Computed single-step optimization of a 93-residue minibinder against an actinomycete thiol-disulfide oxidoreductase

The target is a thiol-disulfide oxidoreductase from Actinomycetes, possibly one domain of the full protein. Its C12-G13-F14-C15 stretch is the CXXC motif typical of this family. Every structure and every binding effect described here comes from modelled complexes, not from experiments.

Target sequence: MRRGLMLNDGDCGFCMRTAALVPRLGVDIDASTIQEVDLAALGVDADRAQVEMPYVHPDGRVDYGHRAFAAILATGPLPWRAVSRVMTSRAVDPLARRAYHWVAANREKLPGGTPSCALPPAAG

Starting design: GMDEALEEMADIAEEAGDPELAELFRDWAEFFREQLPEILSDLPGRVFVAFLLTFQFHVLARNVSKNAKSPRLRRRFRRLRRRFRRELRRLLQ

Predicted complex (target, then binder):
Amino acid sequence: MRRGLMLNDGDCGFCMRTAALVPRLGVDIDASTIQEVDLAALGVDADRAQVEMPYVHPDGRVDYGHRAFAAILATGPLPWRAVSRVMTSRAVDPLARRAYHWVAANREKLPGGTPSCALPPAAG
Amino acid sequence: GMDEALEEMADIAEEAGDPELAELFRDWAEFFREQLPEILSDLPGRVFVAFLLTFQFHVLARNVSKNAKSPRLRRRFRRLRRRFRRELRRLLQ
């Protein structure tokens, strides 16, 4: 594959809305959802993909969670490459990992969240 | 508070021709009005939300830089940026 592939959760409204903004950063990636692809064929661990967003590198390596986001930023302009280095630095990495686990626990409550059980049903 | 800053971000996004981003900021404003005490009680959550809002604010800043022709809108955006920084500091306390 020519460009890395970001795989967000298509059943998560927050994830979809956030993923839609990622190309606007100037990064060089393609996007799809974990529901639309064959995860096993891509080498993606399906259990991890449920809690941490995967990124499949052009060479086939897979990163998850905050490291996936850092890898995506590394494809972009210099300022985002610097942010990528900070996110994976020894001092910041543990907090970034904990922040990402917080997201996994709360993503249905974040803006745009579905499934409907956690939010009032849409009227229209 | 942060909800008011986010509503102003939405207004600026609308004026800059970005209704999808405007809707996102309005939903964040609603989030802060309704869910702040329950799920932002711990630091990792506050850090994530602060980072994500900074990221989304950067997207708005690029749009304003490219599309806002009015000196009035640019001044309004600079005031908003200062307000947003203040609210981020409060969130991360």
């Amino acid at each position: 594959m020519r460009r890395g592939l970001m795989l967000n959760d298509g059943d998560c409204g927050f994830c979809m809305r956030t993923a839609a903004l990622v190309p606007r950063l100037g990064v060089d990636i393609d996007a799809s959802t974990i529901q639309e692809v064959d995860l096993a064929a891509l080498g993606v661990d399906a259990d991890r993909a449920q809690v941490e967003m995967p990124y499949v590198h052009p060479d086939g390596r897979v990163d998850y969670g905050h490291r996936a986001f850092a890898a995506i930023l590394a494809t972009g302009p210099l300022p985002w490459r610097a942010v990528s280095r900070v996110m994976t630095s020894r001092a910041v990495d543990p907090l970034a990992r904990r922040a990402y686990h917080w997201v996994a626990a709360n993503r249905e409550k974040l803006p745009g969240g579905t499934p409907s059980c956690a939010l009032p049903p849409a009227a229209g | 508070g942060m909800d008011e800053a986010l509503e102003e971000m939405a207004d600026i996004a609308e004026e800059a021709g970005d209704p999808e981003l405007a809707e996102l900021f309005r939903d964040w404003a609603e989030f802060f009005r309704e869910q702040l005490p329950e799920i932002l009680s711990d630091l990792p959550g506050r850090v994530f939300v602060a980072f994500l809002l900074t990221f989304q604010f950067h997207v708005l800043a690029r749009n304003v830089s490219k599309n806002a022709k009015s000196p009035r809108l640019r001044r309004r955006f600079r005031r908003l940026r200062r307000r947003f920084r203040r609210e981020l500091r409060r969130l991360l306390q």

The starting design is a helical minibinder, and in its predicted complex helices 2, 3 and 4 do most of the work. Helix 4 lies along a greasy groove: binder F48 and L52 reach target F14, F51 meets F69 and V83, F55 sits among L21, V22 and L25, and H58 rests on W80. Helix 2 places W28 and F31 by target P111, with F31 also touching L110, while D27 forms a salt bridge with target R17. In the loop before helix 2, binder D18 pairs with target R24. From helix 3, I39 covers W102 and K109 and makes a hydrogen bond to W102 through its backbone. Each candidate below is compared with the parent sequence, meaning the best design so far.

The first candidate is F31M, in helix 2. It is predicted to diminish binding, so the parent sequence is unchanged. F31 lies against target L110 and P111, whereas with M31 the model no longer settles on a placement it trusts, and no new contacts can be read. A likely reason is the loss of a flat aromatic ring beside a proline and a leucine.

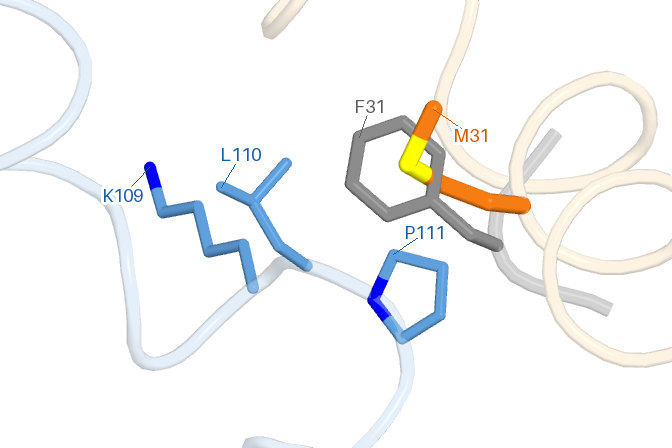
Close-up of F31M with target residues K109, L110 and P111; the old side chain is gray, the new one orange and the target's residues blue. Here and below, any dashes link polar atoms that lie close in one sampled model; the description keeps to bonds found in a majority of the models.

The next candidate, D18N, changes the loop before helix 2. By the model it is far less likely to bind, and the parent sequence stays. D18 holds a salt bridge with target R24; asparagine is almost the same size but carries no charge, and the predicted placement becomes unreliable. The missing negative charge opposite an arginine probably explains the drop.

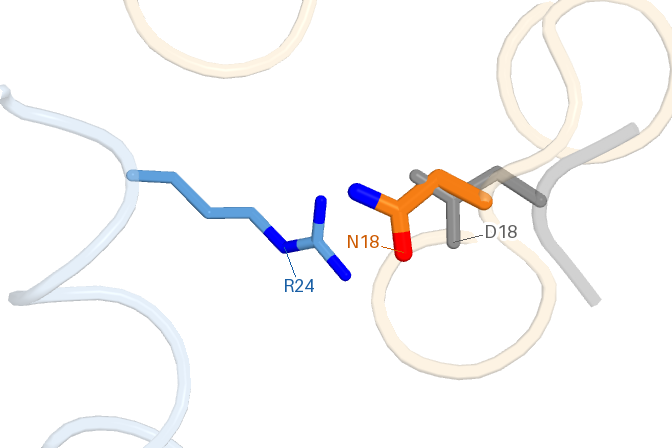
Close-up of D18N with target residue R24.

Candidate A5V/Q35D/Q56E spreads its edits over helix 1, a loop and helix 4. It is predicted to bind about as well as the parent sequence, which is kept. Residue 5 has no lasting contact with the target in either form, residue 35 only grazes target K109 in both, and residue 56 rests on target L21 as glutamine or as glutamate. With the contacts so little altered, an even result is unsurprising, though the three edits cannot be judged separately.

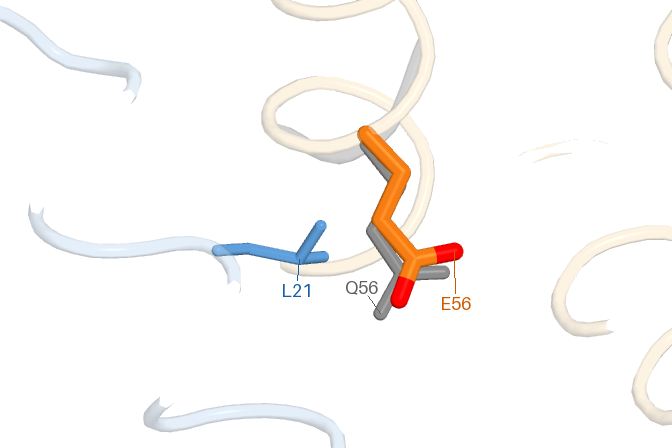
Close-up of Q56E with target residue L21.

Candidate D18E returns to the loop position facing target R24. Its predicted binding is essentially level with that of the parent sequence, which carries on. Glutamate is one carbon longer than aspartate but keeps the negative charge, and the salt bridge with R24 survives. Together with D18N, this suggests that charge matters more than exact length here.

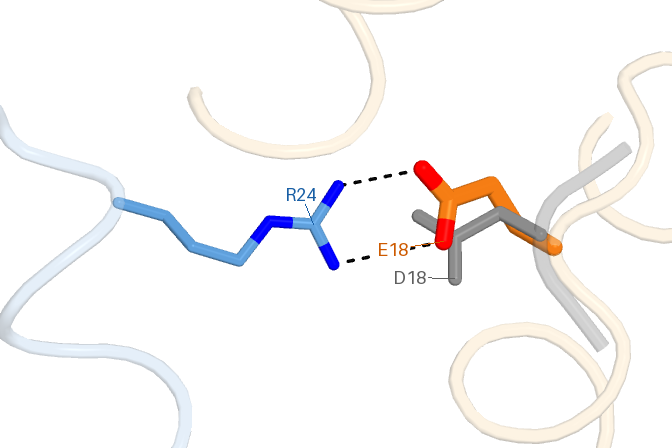
Close-up of D18E with target residue R24.

Candidate F55M acts in the middle of helix 4. It is predicted to boost binding and becomes the new parent sequence. F55 touches target L21, V22 and L25; M55 keeps L25, gives up the other two and reaches W80 instead. A slim, flexible side chain may suit this part of the groove better than a rigid ring, although the contacts alone show an exchange, not a clear gain.

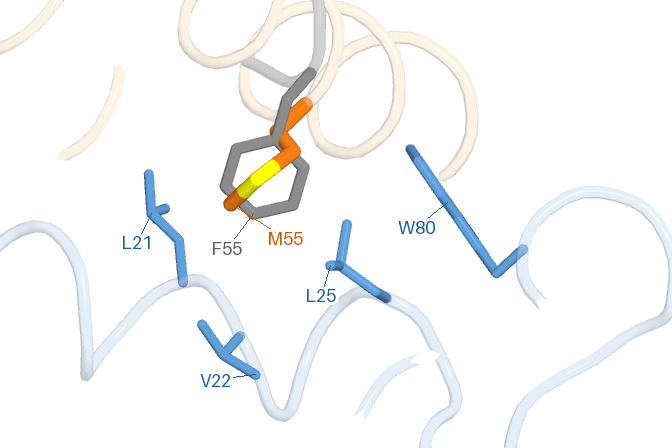
Close-up of F55M with target residues L21, V22, L25 and W80.

Candidate F48Y/V49A/R62K makes three edits along helix 4. The model rates it far less likely to bind, and the parent sequence with M55 remains. F48 sits on target F14, W102 and V103, and Y48 loses W102; V49 also touches W102, and the smaller A49 has no lasting contact. K62 keeps the hydrogen bond that R62 makes to the backbone of target R24. Weaker cover over W102 is a plausible cause, but the edits came together and none can be blamed alone.

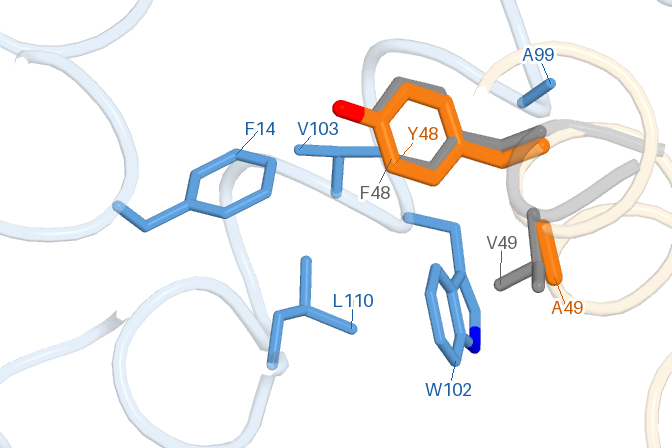
Close-up of F48Y and V49A with target residues F14, A99, W102, V103 and L110.

Candidate I39M changes helix 3 where it faces target W102. Predicted binding is about the same, and the parent sequence is retained. I39 covers W102 and K109; M39 keeps both and adds N106. One greasy side chain stands in for another, and the extra contact brings no visible benefit.

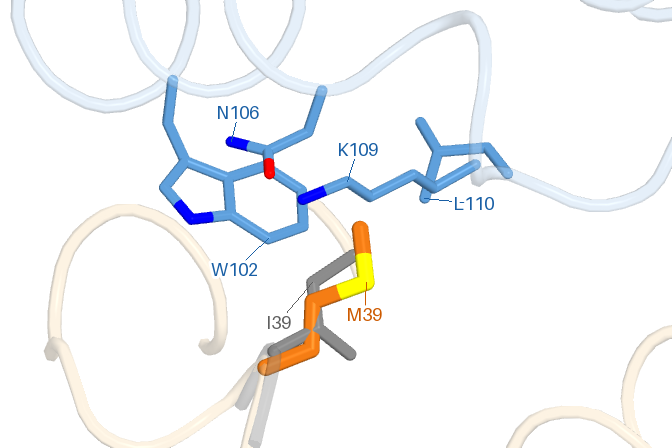
Close-up of I39M with target residues W102, N106, K109 and L110.

Candidate W28L is an edit in helix 2, near target P111. It is predicted to diminish binding greatly, and the parent sequence is kept. W28 lies against P111, but with L28 the model loses confidence in how the binder docks. Leucine is greasy too, so the loss probably reflects the missing size and aromatic surface.

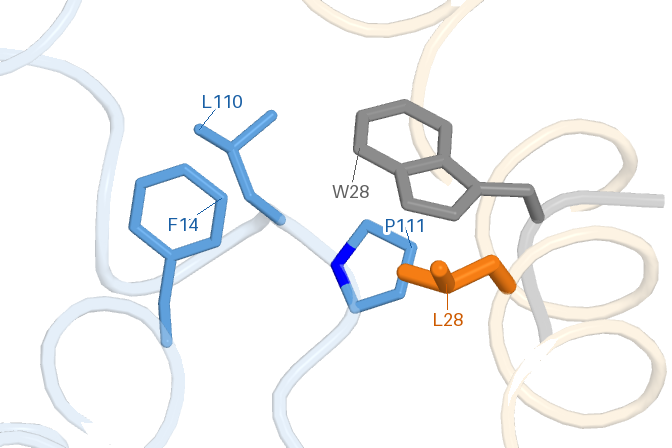
Close-up of W28L, laid onto the earlier design's pose, with target residues F14, L110 and P111.

Candidate L52Y swaps a leucine of helix 4 for tyrosine. It is predicted to boost binding by a large margin and becomes the parent sequence. L52 touches only target F14, while Y52 touches F14, T18 and L21 and forms a hydrogen bond to T18. Nearby, binder E23 gains a salt bridge with target R17. The larger ring, with a polar group that can bond to a threonine, likely accounts for much of the gain.

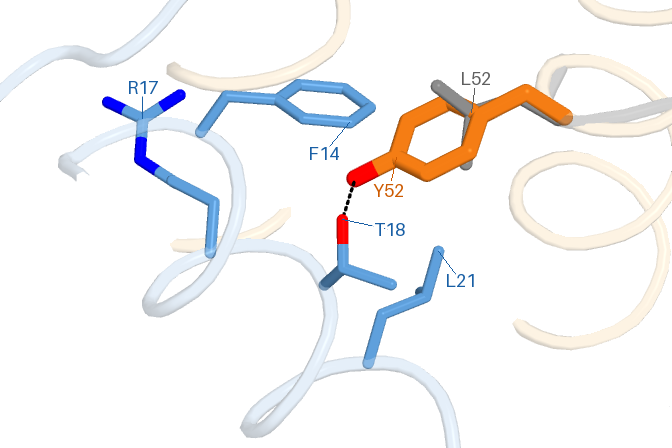
Close-up of L52Y with target residues F14, R17, T18 and L21.

Candidate H58Y edits the part of helix 4 near target W80. By the model it is far less likely to bind, and the parent sequence, now with M55 and Y52, stands. H58 touches target L25 and W80 and has a hydrogen bond to W80; with Y58 the predicted placement is no longer dependable. The loss of that hydrogen bond may contribute, but without a trusted pose the reason stays open.

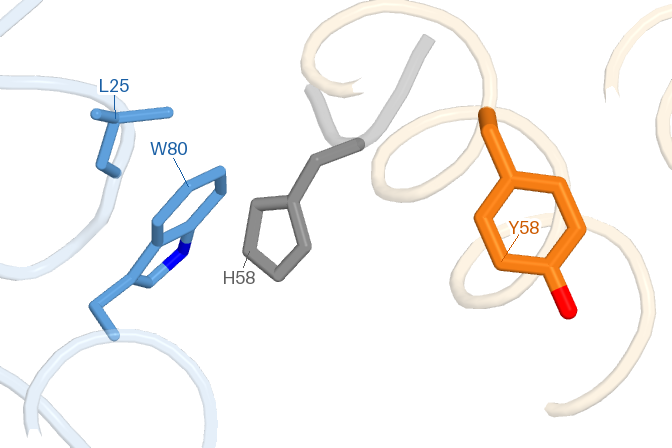
Close-up of H58Y, laid onto the earlier design's pose, with target residues L25 and W80.

Candidate I39M appears again, this time on the parent sequence that carries Y52. Its predicted binding is once more about equal, so the parent is unchanged. M39 again adds target N106 to W102 and K109, while the backbone hydrogen bond from residue 39 to W102 disappears. Gain and loss may offset each other.

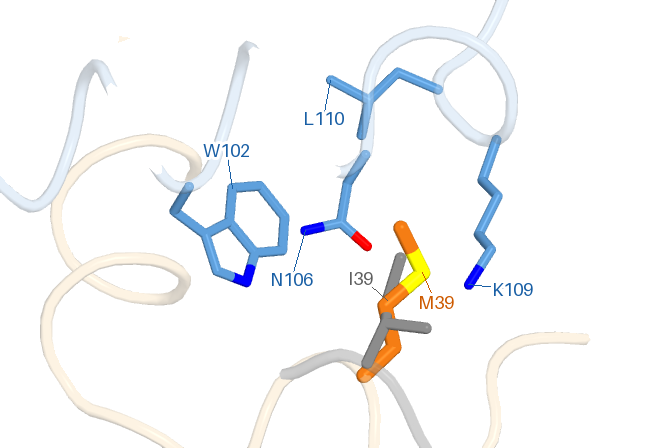
Close-up of I39M in the later parent sequence, with target residues W102, N106, K109 and L110.

Candidate V59L lengthens a small greasy side chain in helix 4. The model sees no real difference in binding, and the parent sequence continues. V59 touches target L21 and R24; L59 keeps R24 but trades L21 for L25. Both side chains are greasy, and the groove appears to accept either.

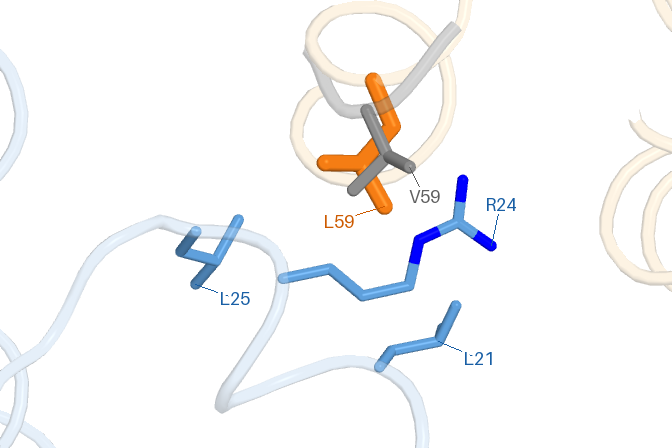
Close-up of V59L with target residues L21, R24 and L25.

Candidate V49M enlarges the helix 4 residue that faces target W102. It is predicted to bind about as well as the parent sequence, which is kept. M49 stays on W102, as V49 does. Around it, binder F48 gains L110, while the E23 salt bridge with R17 and the backbone hydrogen bond from I39 to W102 are lost. The contacts do not show why these changes leave the outcome level.

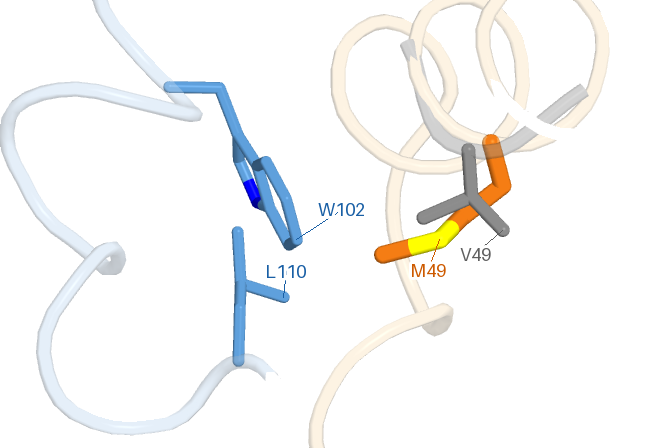
Close-up of V49M with target residues W102 and L110.

Candidate L21E/E23W/V47I places two edits in helix 2 and one in helix 4. It is predicted to diminish binding, and the parent sequence stays. Binder L21 only grazes target R24, and E21 forms a salt bridge with it; however, W23 gives up the salt bridge that E23 makes with R17 and rests on P121 instead. I47 keeps V47's contact with target L95. Losing a charge partner for R17 may outweigh the gain at R24, but the edits are not separated.

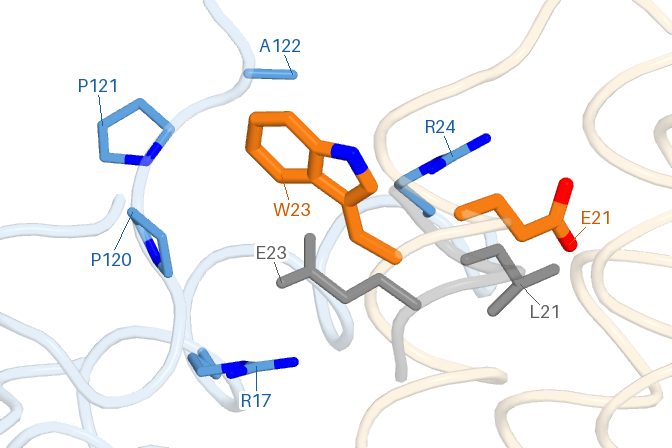
Close-up of L21E and E23W with target residues R17, R24, P120, P121 and A122.

Candidate W28M/I39V/Q56K touches helices 2, 3 and 4 at once. The model finds it far less likely to bind, and the parent sequence is retained. M28 still meets target P111, V39 loses both K109 and the backbone hydrogen bond to W102, and K56 hardly reaches L21. Elsewhere the E23 salt bridge with R17 and the Y52 hydrogen bond to T18 vanish. W28L also fell sharply, which fits a need for tryptophan at 28, but this trio does not prove it.

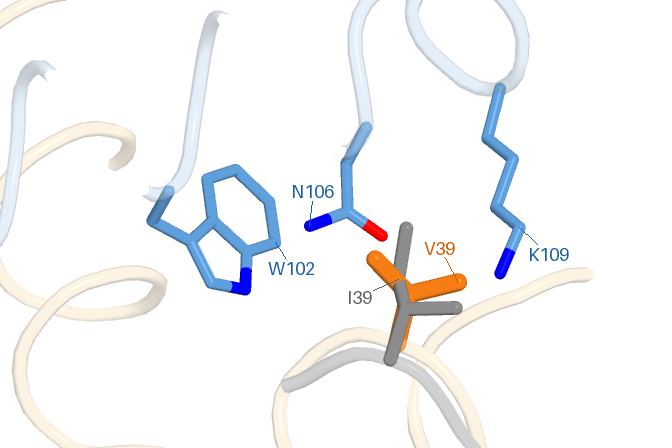
Close-up of I39V with target residues W102, N106 and K109.

Candidate L24D/H58Y/L80A combines edits in helices 2, 4 and 5. It is predicted to boost binding and becomes the parent sequence. D24 keeps L24's contact with target R17 and adds a salt bridge to it. Y58 still touches L25 and W80, without H58's hydrogen bond to W80, and residue 80 has no lasting contact before or after. The new charge pair is a reasonable explanation. H58Y alone fell sharply, so its effect seems to depend on its companions, but which one matters is not resolved.

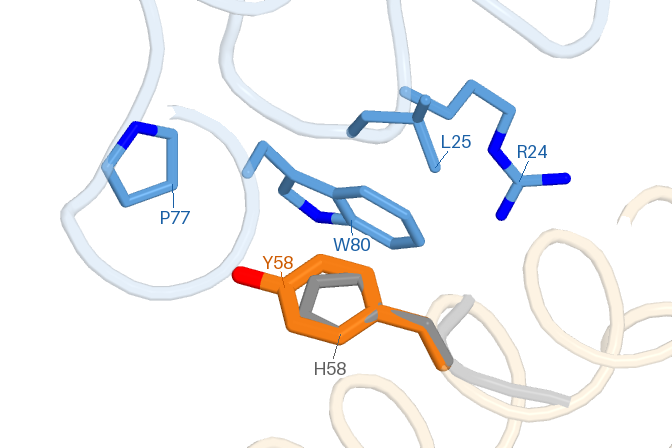
Close-up of H58Y with target residues R24, L25, P77 and W80.

Candidate I39Y/P44W/Y52F puts one edit in helix 3 and two in helix 4. It is predicted to diminish binding, so the parent sequence, now including D24, Y58 and A80, remains. Y39 loses target W102 altogether and keeps K109, while W44 adds W102 to L95, R98 and A99. F52 still touches F14, T18 and L21 but lacks the hydroxyl, and the hydrogen bond to T18 is gone. That loss may contribute, though the three edits cannot be untangled.

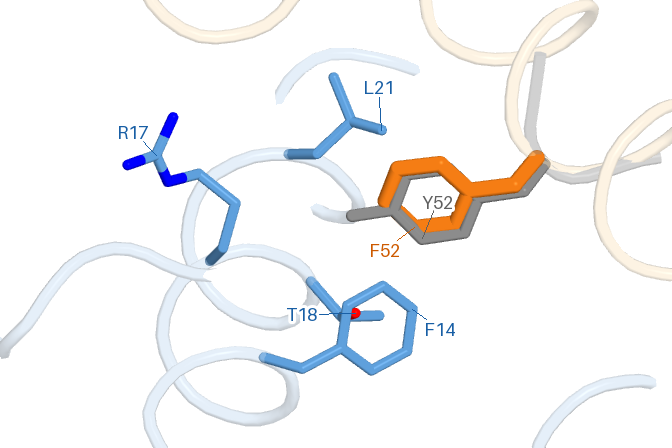
Close-up of Y52F with target residues F14, R17, T18 and L21.

Candidate I39V trims the helix 3 residue by one carbon. Predicted binding is practically unchanged, and the parent sequence is kept. V39 preserves the contact with target W102 and the backbone hydrogen bond to it, losing only K109. The small change in size seems to cost little.

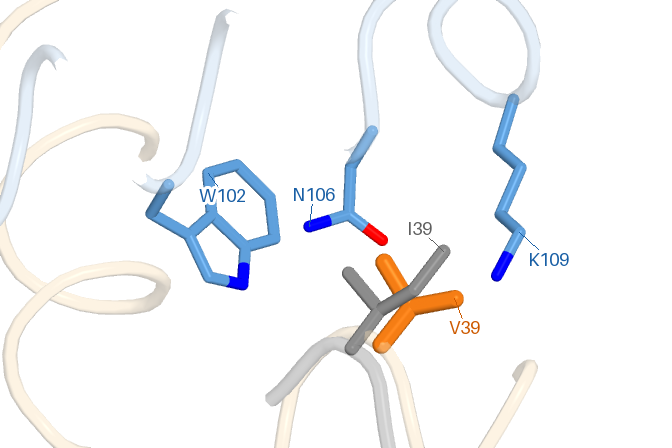
Close-up of I39V with target residues W102, N106 and K109.

Candidate M55F puts phenylalanine back at position 55 in helix 4. By the model it is far less likely to bind, and the parent sequence keeps M55. M55 touches target L21, L25, F69 and W80; F55 holds L25 and W80, gains L73 and loses L21 and F69, while binder F51 also loses W80. As with F55M, the comparison suggests that the flexible side chain fits this crowded spot better than the ring.

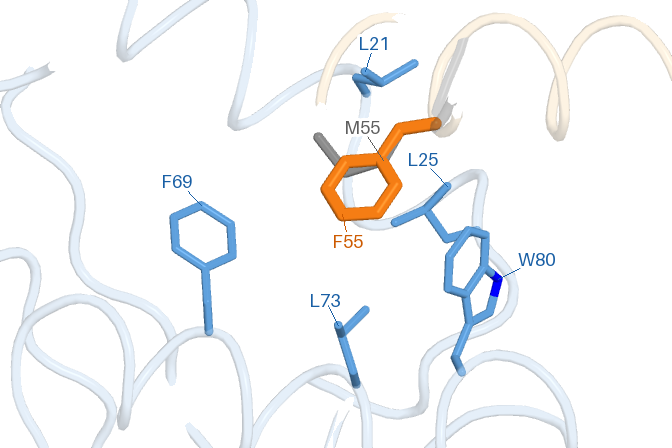
Close-up of M55F with target residues L21, L25, F69, L73 and W80.

The best design overall is therefore the parent sequence carrying L24D, L52Y, F55M, H58Y and L80A, and it is predicted to bind far better than the starting design.

Final design: GMDEALEEMADIAEEAGDPELAEDFRDWAEFFREQLPEILSDLPGRVFVAFYLTMQFYVLARNVSKNAKSPRLRRRFRRARRRFRRELRRLLQ

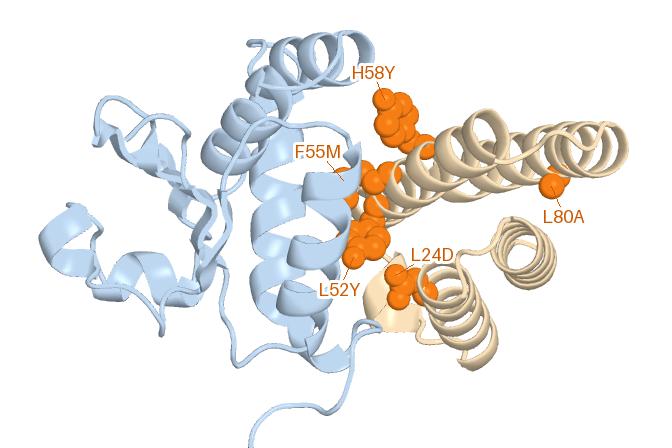
The whole final complex, with the target in pale blue, the binder in pale orange and the side chains that differ from the start as orange spheres.

Taken together, the predictions favor a binder that pairs a greasy helix 4 with well-placed negative charges. Target R24 wants an acid at binder position 18: aspartate and glutamate do equally well, while uncharged asparagine fares far worse. Target R17 is met by D27 and, in the final design, by D24, whose benefit is likely but was seen only alongside H58Y and L80A. In the groove, the predictions favor tyrosine over leucine at 52, where it touches F14, T18 and L21 and bonds to T18, and methionine over phenylalanine at 55, a preference seen in both directions. Beside L110 and P111, they favor keeping the large aromatics W28 and F31; leucine at 28 and methionine at 31 both lose ground. Around W102, greasy side chains of several sizes serve: isoleucine, valine and methionine are interchangeable at 39, as are valine and methionine at 49. Position 59 accepts valine or leucine. Some cautions are less certain because edits came together: tyrosine at 39 or 48, alanine at 49 and lysine at 56 appear only in combinations that lose predicted binding. Tyrosine at 58 does poorly alone yet belongs to the best design, so it is best considered together with its neighbors. What to avoid, by these predictions, is removing the charge opposite R24, shrinking the aromatics near P111, or placing a rigid ring at 55.